The target is a CATRA-associated small protein domain-containing protein from Streptomyces, and the sequence used here may be a single domain of it.

Target sequence: MNDDRWARAAEDALTVLELLPDMEATPQEWARVEQLLATAVETAADRRDAEALTAAIREVKDLTGAYHGPARLPEQPPQPPGPPVLDRIPKLVQKIGRLLPGSDA

Starting nanobody (VHH) sequence: EVQLVESGGGLVQPGGSLRLSCAASGYISSRAIYGWYRQAPGKGREFVAAIFSGGSTFYADSVKGRFTISRDNSKNTVYLQMNSLRAEDTAVYYCAAIDITGGARKYWGQGTQVTVSS

Folding the sequences together gives this model.
């Protein structure tokens, strides 16, 4: 059913979004993450498109969960996300959450 | 069955403080995201603050520096400390939780009234 597919895609997305403040990535990876959040993730959430949400979130996971290892050279070391990513997170969590099953006020 | 119950609302003068509480009953995972929202008369429900399971907090620009969200996982309770209250903060405040484990579900409380009036 569409609700079950959405809820599972939302679980994956919310798990990733909830962890992002605690992750480290290069500045270039954070810029790509911001782009994905602003475009692919937001659009998939707007359309309640579970497959698109899953695909976009997988790319976010790959960027932030990649094995950076201490050895390999970005020009700058990995760092926590900055305001452009952090400011989008609660808005996306709210948007994805609006479409979840559960109790309503 | 998860229920969220807000408390701590009331009438307060401008510049005053209130502390809202949101107690969750039933099974909700330690991975839940909690938030506070508010709705003034004739307006849409707006985001106020959120707290993630790892402790990261987020605030609407209109409340930054005045409101503090916190959680006590041992009591399944989330708080909103509201300081330096203004008339524009008058609203019904709703607690929300998203339990992301086992298929994401969202829960709302029934709301508590906050009125800031001179």
């Amino acid at each position: 059913m569409n609700d079950d597919r959405w809820a599972r895609a939302a679980e994956d997305a919310l798990t990733v979004l909830e962890l992002l403040p605690d992750m480290e990535a290069t500045p270039q990876e954070w810029a790509r993450v911001e782009q994905l959040l602003a475009t692919a993730v937001e659009t998939a959430a707007d359309r309640r498109d579970a497959e698109a949400l899953t695909a976009a979130i997988r790319e976010v996971k790959d960027l932030t969960g990649a094995y950076h290892g201490p050895a390999r050279l970005p020009e700058q070391p990995p760092q926590p996300p900055g305001p452009p990513v952090l400011d989008r997170i609660p808005k996306l969590v709210q948007k994805i959450g609006r479409l979840l099953p559960g109790s309503d006020a | 069955e998860v229920q969220l119950v807000e408390s701590g609302g009331g009438l307060v003068q401008p510049g005053g403080s209130l502390r809202l509480s949101c107690a969750a009953s039933g099974y909700i995972s330690s991975r839940a995201i909690y938030g506070w929202y508010r709705q003034a008369p004739g307006k849409g429900r707006e985001f106020v603050a959120a707290i993630f399971s790892g402790g990261s907090t987020f605030y609407a620009d209109s409340v930054k520096g005045r409101f503090t969200i916190s959680r006590d996982n041992s009591k399944n309770t989330v708080y909103l400390q509201m300081n330096s209250l203004r008339a524009e903060d008058t609203a019904v405040y709703y607690c929300a939780a998203i339990d992301i484990t086992g298929g994401a579900r969202k829960y709302w409380g029934q709301g508590t009234q906050v009125t800031v009036s001179s």

Numbering runs sequentially along each chain rather than following an antibody scheme. The site spans a helical stretch from A7 to D22, another from L86 to Q94, and the loop that follows. It offers acidic side chains (E11, E18) beside nonpolar ones (L14, P21, I89, P90, V93). The starting binder meets the helices with CDR1, CDR2 and some framework residues, while CDR3 runs from target E11 to the loop.

Every structure here, and every gain, loss or lack of change, is a computational estimate rather than a measurement. Each mutant is made from and compared with the baseline, the best design so far, which is initially the starting nanobody.

## Mutant 1

What happens when binder CDR3 receives I98V and G103L?

Prediction: The effect is strongly negative. In the baseline, binder I98 only grazes target L14, V93, G97 and L100, while the backbone of G103 hydrogen-bonds to target E11. The mutant has no reliable pose, so its contacts are unknown. Leucine may hinder a turn that glycine allows, but the shorter valine could also contribute.

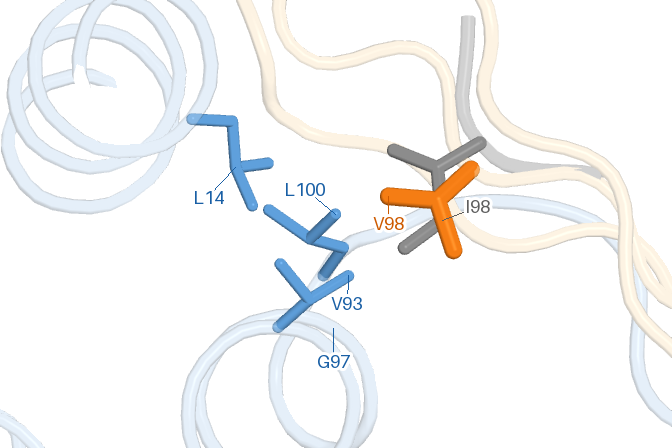
I98V near target L14, V93, G97 and L100, with the old side chain gray, the new one orange and target residues blue. These views use one predicted model apiece and draw its polar contacts as dashes; the text follows the consensus of the predictions, so the two can differ.

## Mutant 2

How does the binder fare with F58W in CDR2 and K106R in CDR3?

Prediction: Predicted affinity is much lower. Binder F58 rests on target P21, L86 and P90. K106 lies against target G97 and L100 and pairs its backbone with P101 and S103. Both substitutions keep the general chemistry but add bulk, so crowding may be why the model cannot settle on a complex.

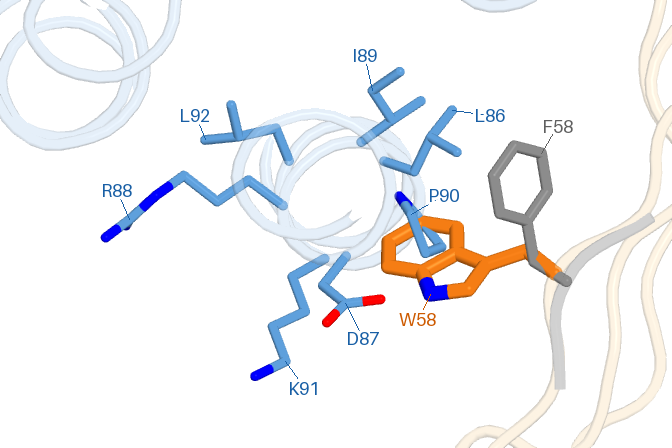
F58W with target L86, I89, P90 and their neighbors.

## Mutant 3

What is the effect of I33V in CDR1 together with Y107N in CDR3?

Prediction: The pair is predicted to destabilize the complex greatly. Binder I33 touches target E18 and V93, bridging the helices, whereas Y107 just brushes target S103. Valine might leave a gap, and asparagine might support CDR3 less well. With no dependable structure, the causes cannot be separated.

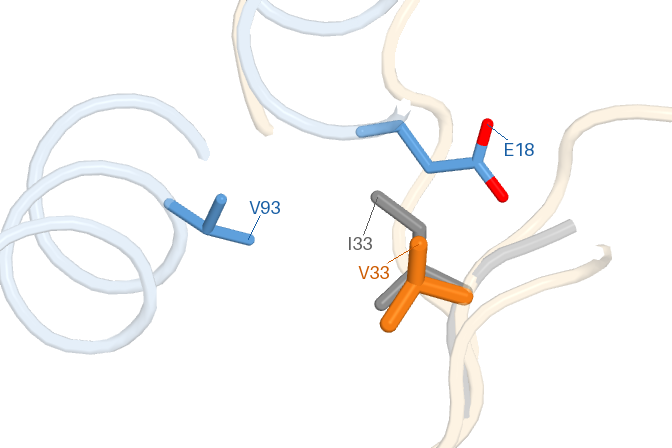
I33V beside target E18 and V93.

## Mutant 4

What does I33Y do on its own?

Prediction: It scores far below the baseline, and no convincing pose emerges. Tyrosine puts a long, rigid ring with a polar tip where isoleucine fits against target E18 and V93. This substitution stands alone and the previous mutant also fares poorly, so the space may be closely matched to isoleucine.

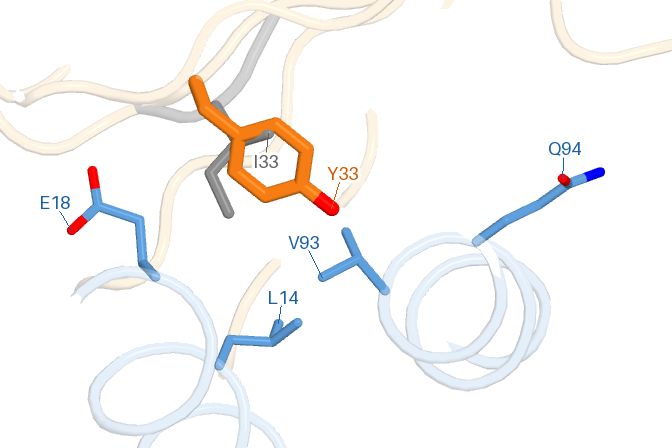
I33Y among target L14, E18, V93 and Q94.

## Mutant 5

How does F52Y in CDR2 affect the design?

Prediction: It is predicted to be very harmful. Binder F52 nestles among target E18, P21 and I89. Tyrosine adds only a hydroxyl, yet the model can no longer place the binder with confidence. A snug, largely nonpolar pocket may offer that group neither room nor a hydrogen-bond partner.

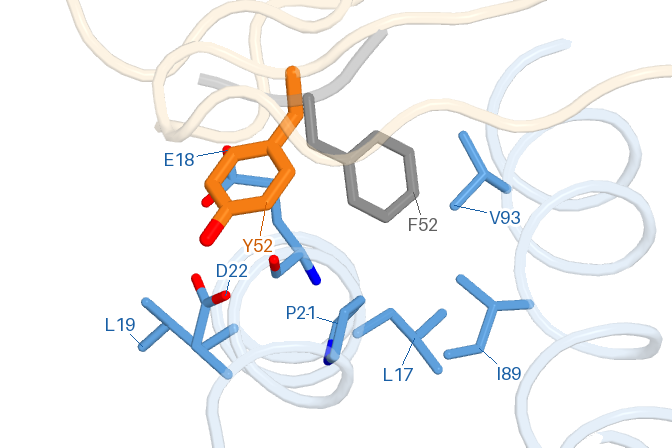
F52Y with target E18, P21, I89 and nearby residues.

## Mutant 6

What follows from S53R in CDR2 and T101G in CDR3?

Prediction: The predicted effect is sharply negative. Binder S53 hydrogen-bonds to target E18 through both backbone and side chain, while T101 has only marginal contact with target E11. Arginine complements glutamate in charge but may be too long to reproduce serine's close grip, and glycine could loosen CDR3. No trustworthy pose is available to check either idea.

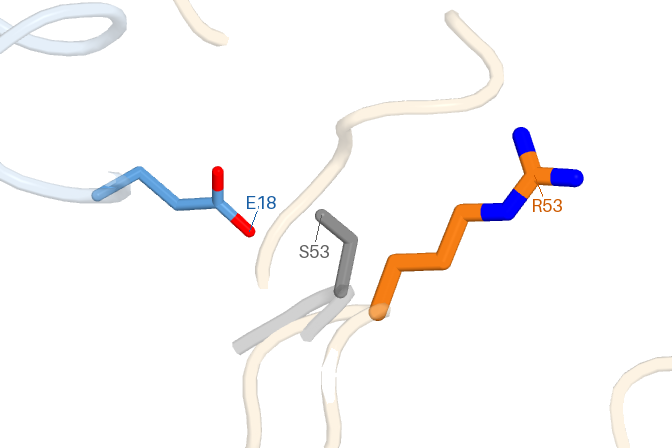
S53R next to target E18.

## Mutant 7

What if CDR2 carries both F52M and F58L?

Prediction: This mutant scores well below the baseline, with its placement unresolved. Binder F52 and F58 both touch target P21, and between them they also cover E18, L86, I89 and P90. The replacements remain hydrophobic but lack flat rings. Shape may matter at one or both positions, though this pair alone cannot say which.

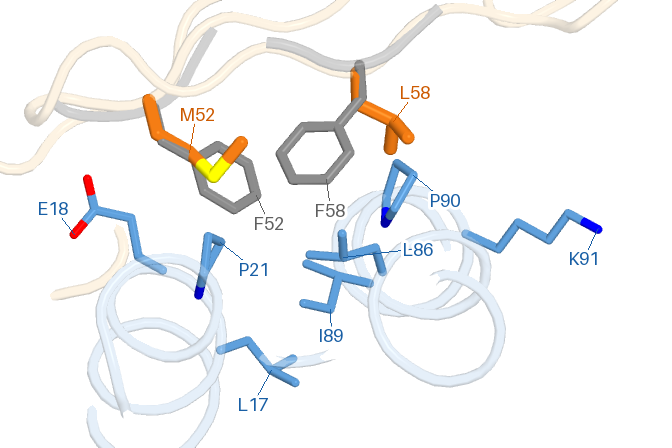
F52M and F58L with target E18, P21, L86, I89 and P90.

## Mutant 8

How does the design respond to R105M and K106Q in CDR3?

Prediction: Predicted affinity is higher. Binder R105 only skims target L100, P101 and G102, whereas M105 settles against R98 and L100. Binder K106 pairs its backbone with target P101 and S103. Q106 pairs with target R98 instead, hydrogen-bonds to the backbone of Q94, and lies against G97 and L99.

Elsewhere, binder I98 now presses on target V93 and G97, and binder G103 gains a backbone hydrogen bond to target R98. Binder I33 loses contact with target E18, as does S56 with P21, and binder G102 gives up its bond to E11.

The target loop thus lies differently along CDR3. A nonpolar methionine and a neutral amide plausibly suit its leucines and exposed backbone better than two positive charges near target R98. Neither substitution can take sole credit, and both enter the baseline.

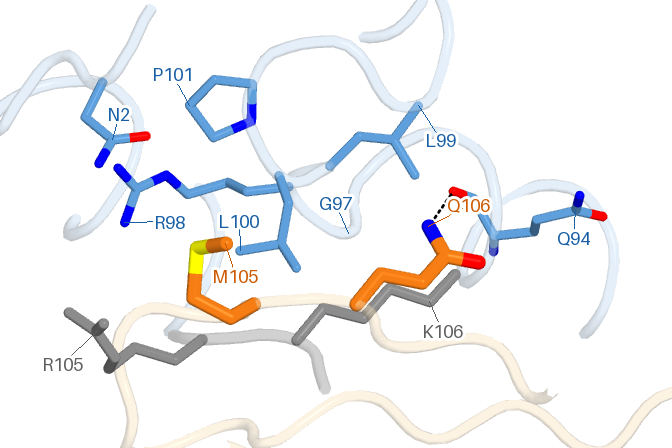
R105M and K106Q with target Q94, G97, R98, L99, L100 and P101.

## Mutant 9

What does F58L do alone on this baseline?

Prediction: It is predicted to stabilize the complex. In this baseline, binder F58 touches target P21, L86, I89 and P90, while L58 keeps only L86 and P90. Binder I33 regains contact with target E18, and binder I100 reaches it too. Binder D61, however, comes close to the like-charged target D87.

The smaller side chain may let the binder seat better against the helix bearing E18. The result also makes F52M the likelier problem in mutant 7, although the background differs. F58L is carried forward.

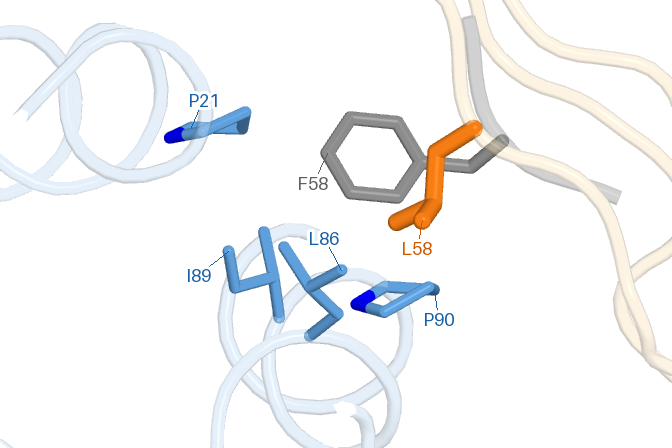
F58L against target P21, L86, I89 and P90.

## Mutant 10

What comes of Q106N in CDR3?

Prediction: Predicted affinity is far lower. Binder Q106 now hydrogen-bonds to the backbone of target Q94 and G97, touches L99 and pairs its own backbone with R98. Asparagine has the same amide on a chain shorter by one methylene. The mutant cannot be placed reliably, which suggests that reach matters as much as chemistry here.

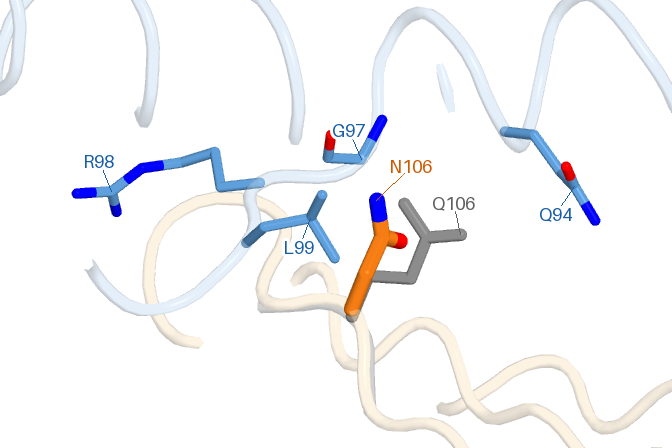
Q106N with target Q94, G97, R98 and L99.

## Mutant 11

How do F52Y and L58P fare together in CDR2?

Prediction: They are predicted to be highly harmful, leaving the binding mode uncertain. Tyrosine again alters the ring that meets target E18, P21 and I89. Proline replaces the leucine on target L86 and P90 and may distort the binder's strand. Since F52Y was damaging alone, the cost of proline remains unknown.

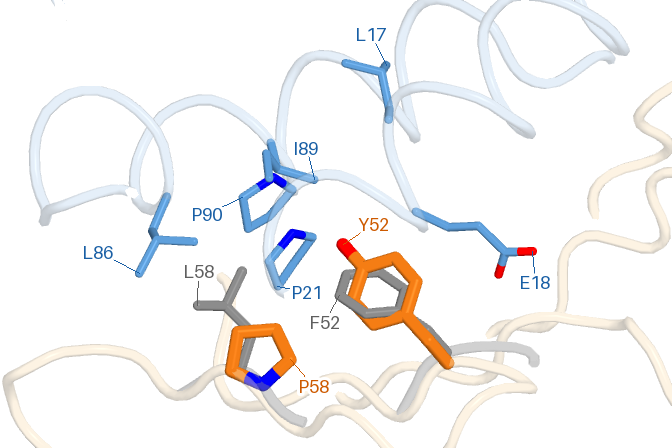
F52Y and L58P near target E18, P21, L86, I89 and P90.

## Mutant 12

What is the effect of G103H and Y107I in CDR3?

Prediction: The effect is strongly negative, and no credible pose results. The backbone of binder G103 bonds to target E11 and R98, while Y107 leans on target L100. As with leucine in mutant 1, a side chain at binder position 103 may obstruct a close approach. Both tests include another substitution, so this remains tentative.

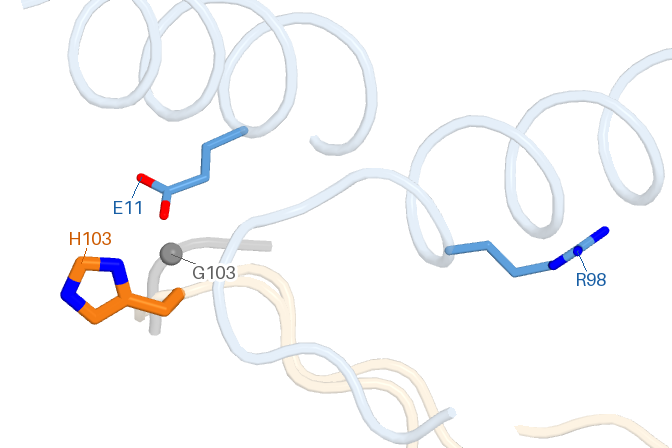
G103H beside target E11 and R98.

## Mutant 13

What happens with M105R and Q106A in CDR3?

Prediction: The mutant scores far below the baseline. Binder M105 covers target R98, L99 and L100, but R105 touches only P101. Alanine cannot make the side-chain bonds of Q106 to target Q94 and G97. It touches G97 and L100, and its backbone pairs with target P101 and S103, as in the starting design.

Binder R31 also trades its salt bridge to target E18 for a hydrogen bond to T15. Binder L58 shifts from target L86 to I89, binder I100 loses target E18, and A104 gains E11. Methionine and glutamine together appear to maintain the better loop pairing.

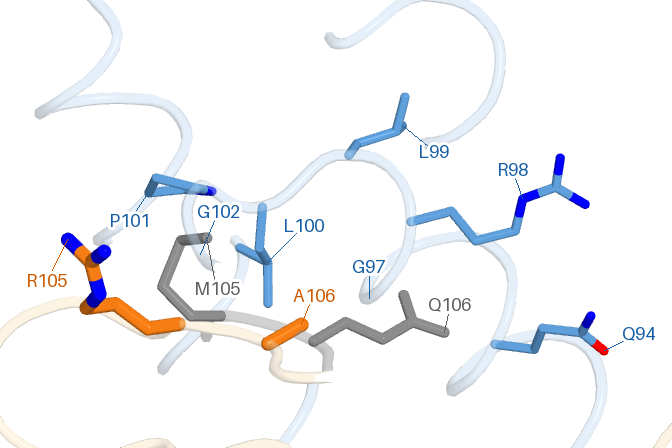
M105R and Q106A along target Q94 and the loop from G97 to G102.

## Mutant 14

How does the binder fare with S56Y in CDR2 and I100M in CDR3?

Prediction: These substitutions are predicted to destabilize the complex severely. Binder S56 now hydrogen-bonds to target D22, and binder I100 sits against target E11, L14 and E18. Tyrosine may overshoot the aspartate, and flexible methionine may fit less snugly than branched isoleucine. The pose is too uncertain to tell.

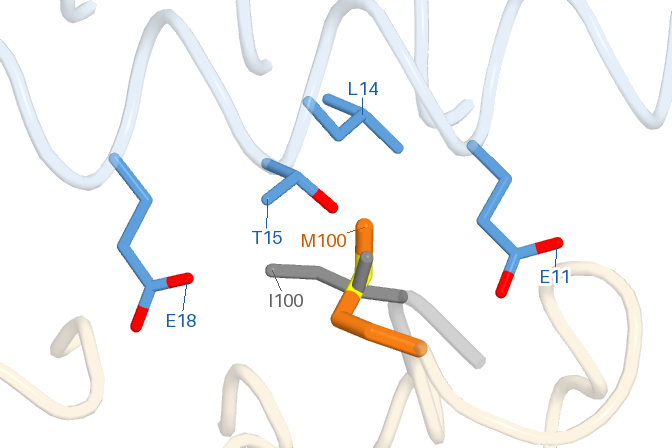
I100M with target E11, L14, T15 and E18.

## Mutant 15

What does F52Y alone do on the current baseline?

Prediction: Predicted affinity is again much lower, with no well-defined complex. Binder F52 still sits among target E18, P21 and I89. The same result in two backgrounds supports the inference that this pocket accommodates a hydroxyl poorly.

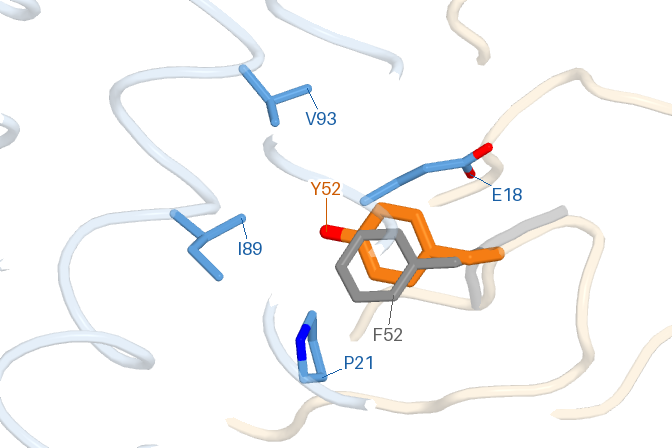
F52Y among target E18, P21, I89 and V93.

## Mutant 16

What if F52D in CDR2 is combined with A104Y in CDR3?

Prediction: The predicted effect is heavily negative. Aspartate removes the binder's ring from target P21 and I89 and puts a negative charge near E18. Binder A104 touches target A10 and pairs its backbone with R98, where tyrosine may be too large. Either could explain the lack of a settled pose.

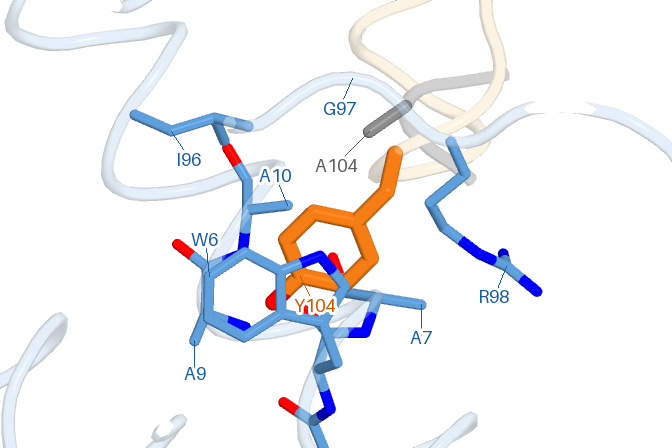
A104Y near target A7, A10, G97 and R98.

## Mutant 17

How do I98R and A104G in CDR3 affect the design?

Prediction: They are predicted to be very harmful, and the model finds no firm placement. Arginine brings charge to where binder I98 meets the nonpolar target V93. Glycine removes the methyl facing target A10 and may loosen the backbone pairing with target R98. Their individual effects are unresolved.

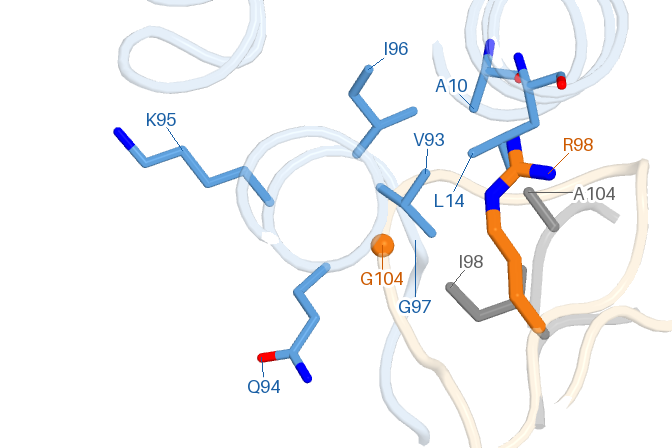
I98R and A104G with target A10, L14, V93 and G97.

## Mutant 18

What follows from R31E in CDR1 and I100F in CDR3?

Prediction: This mutant scores far below the baseline. Binder R31 forms a salt bridge with target E18, which glutamate would be expected to repel. Phenylalanine may also fit poorly where binder I100 meets target E11, L14 and E18. Without a reliable structure, both explanations remain inferences.

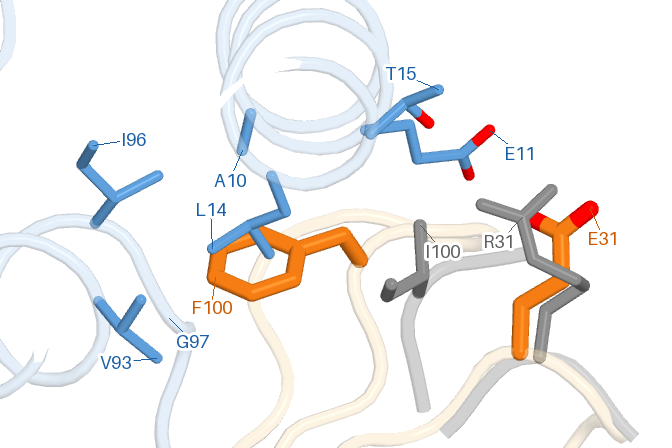
R31E and I100F with target E11, L14, T15 and neighboring residues.

## What this target wants

The best design is mutant 9, carrying F58L, R105M and K106Q. Its predicted affinity is much higher than that of the starting nanobody, and its interface is modelled with confidence.

Final sequence: EVQLVESGGGLVQPGGSLRLSCAASGYISSRAIYGWYRQAPGKGREFVAAIFSGGSTLYADSVKGRFTISRDNSKNTVYLQMNSLRAEDTAVYYCAAIDITGGAMQYWGQGTQVTVSS

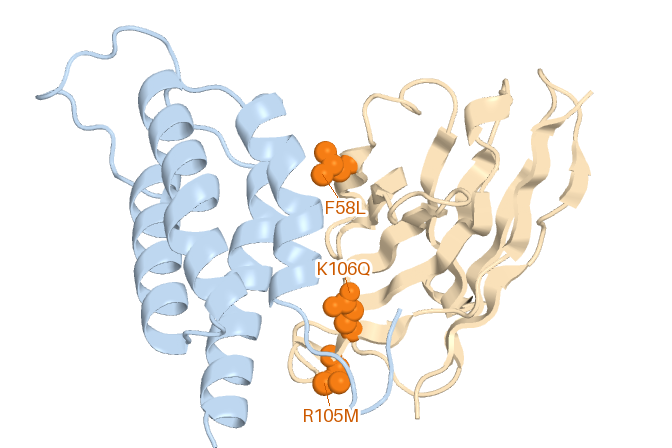
The final complex, with the target pale blue, the binder pale orange and side chains that differ from the start as orange spheres.

Against the helices, the predictions favor closely fitting nonpolar side chains. The clearest cases are phenylalanine at binder position 52 for target P21 and I89, isoleucine at 33 for V93, and leucine at 58 for L86 and P90. The favored design also keeps binder I98 and I100 on target V93 and L14, R31 and S53 bonded to target E18, and S56 bonded to D22. Those residues were changed only in pairs, so their individual importance is less certain.

Along the target loop, the predictions favor methionine at binder position 105 together with glutamine at 106, whose amide reaches the target backbone. Small residues at binder positions 103 and 104 appear to suit the close backbone approach to target E11 and R98.

The predictions argue most directly against tyrosine at binder position 33 or 52 and asparagine at 106. More tentatively, they disfavor added bulk at 103 or 104, charge at 52 or 98, and a negative charge facing target E18.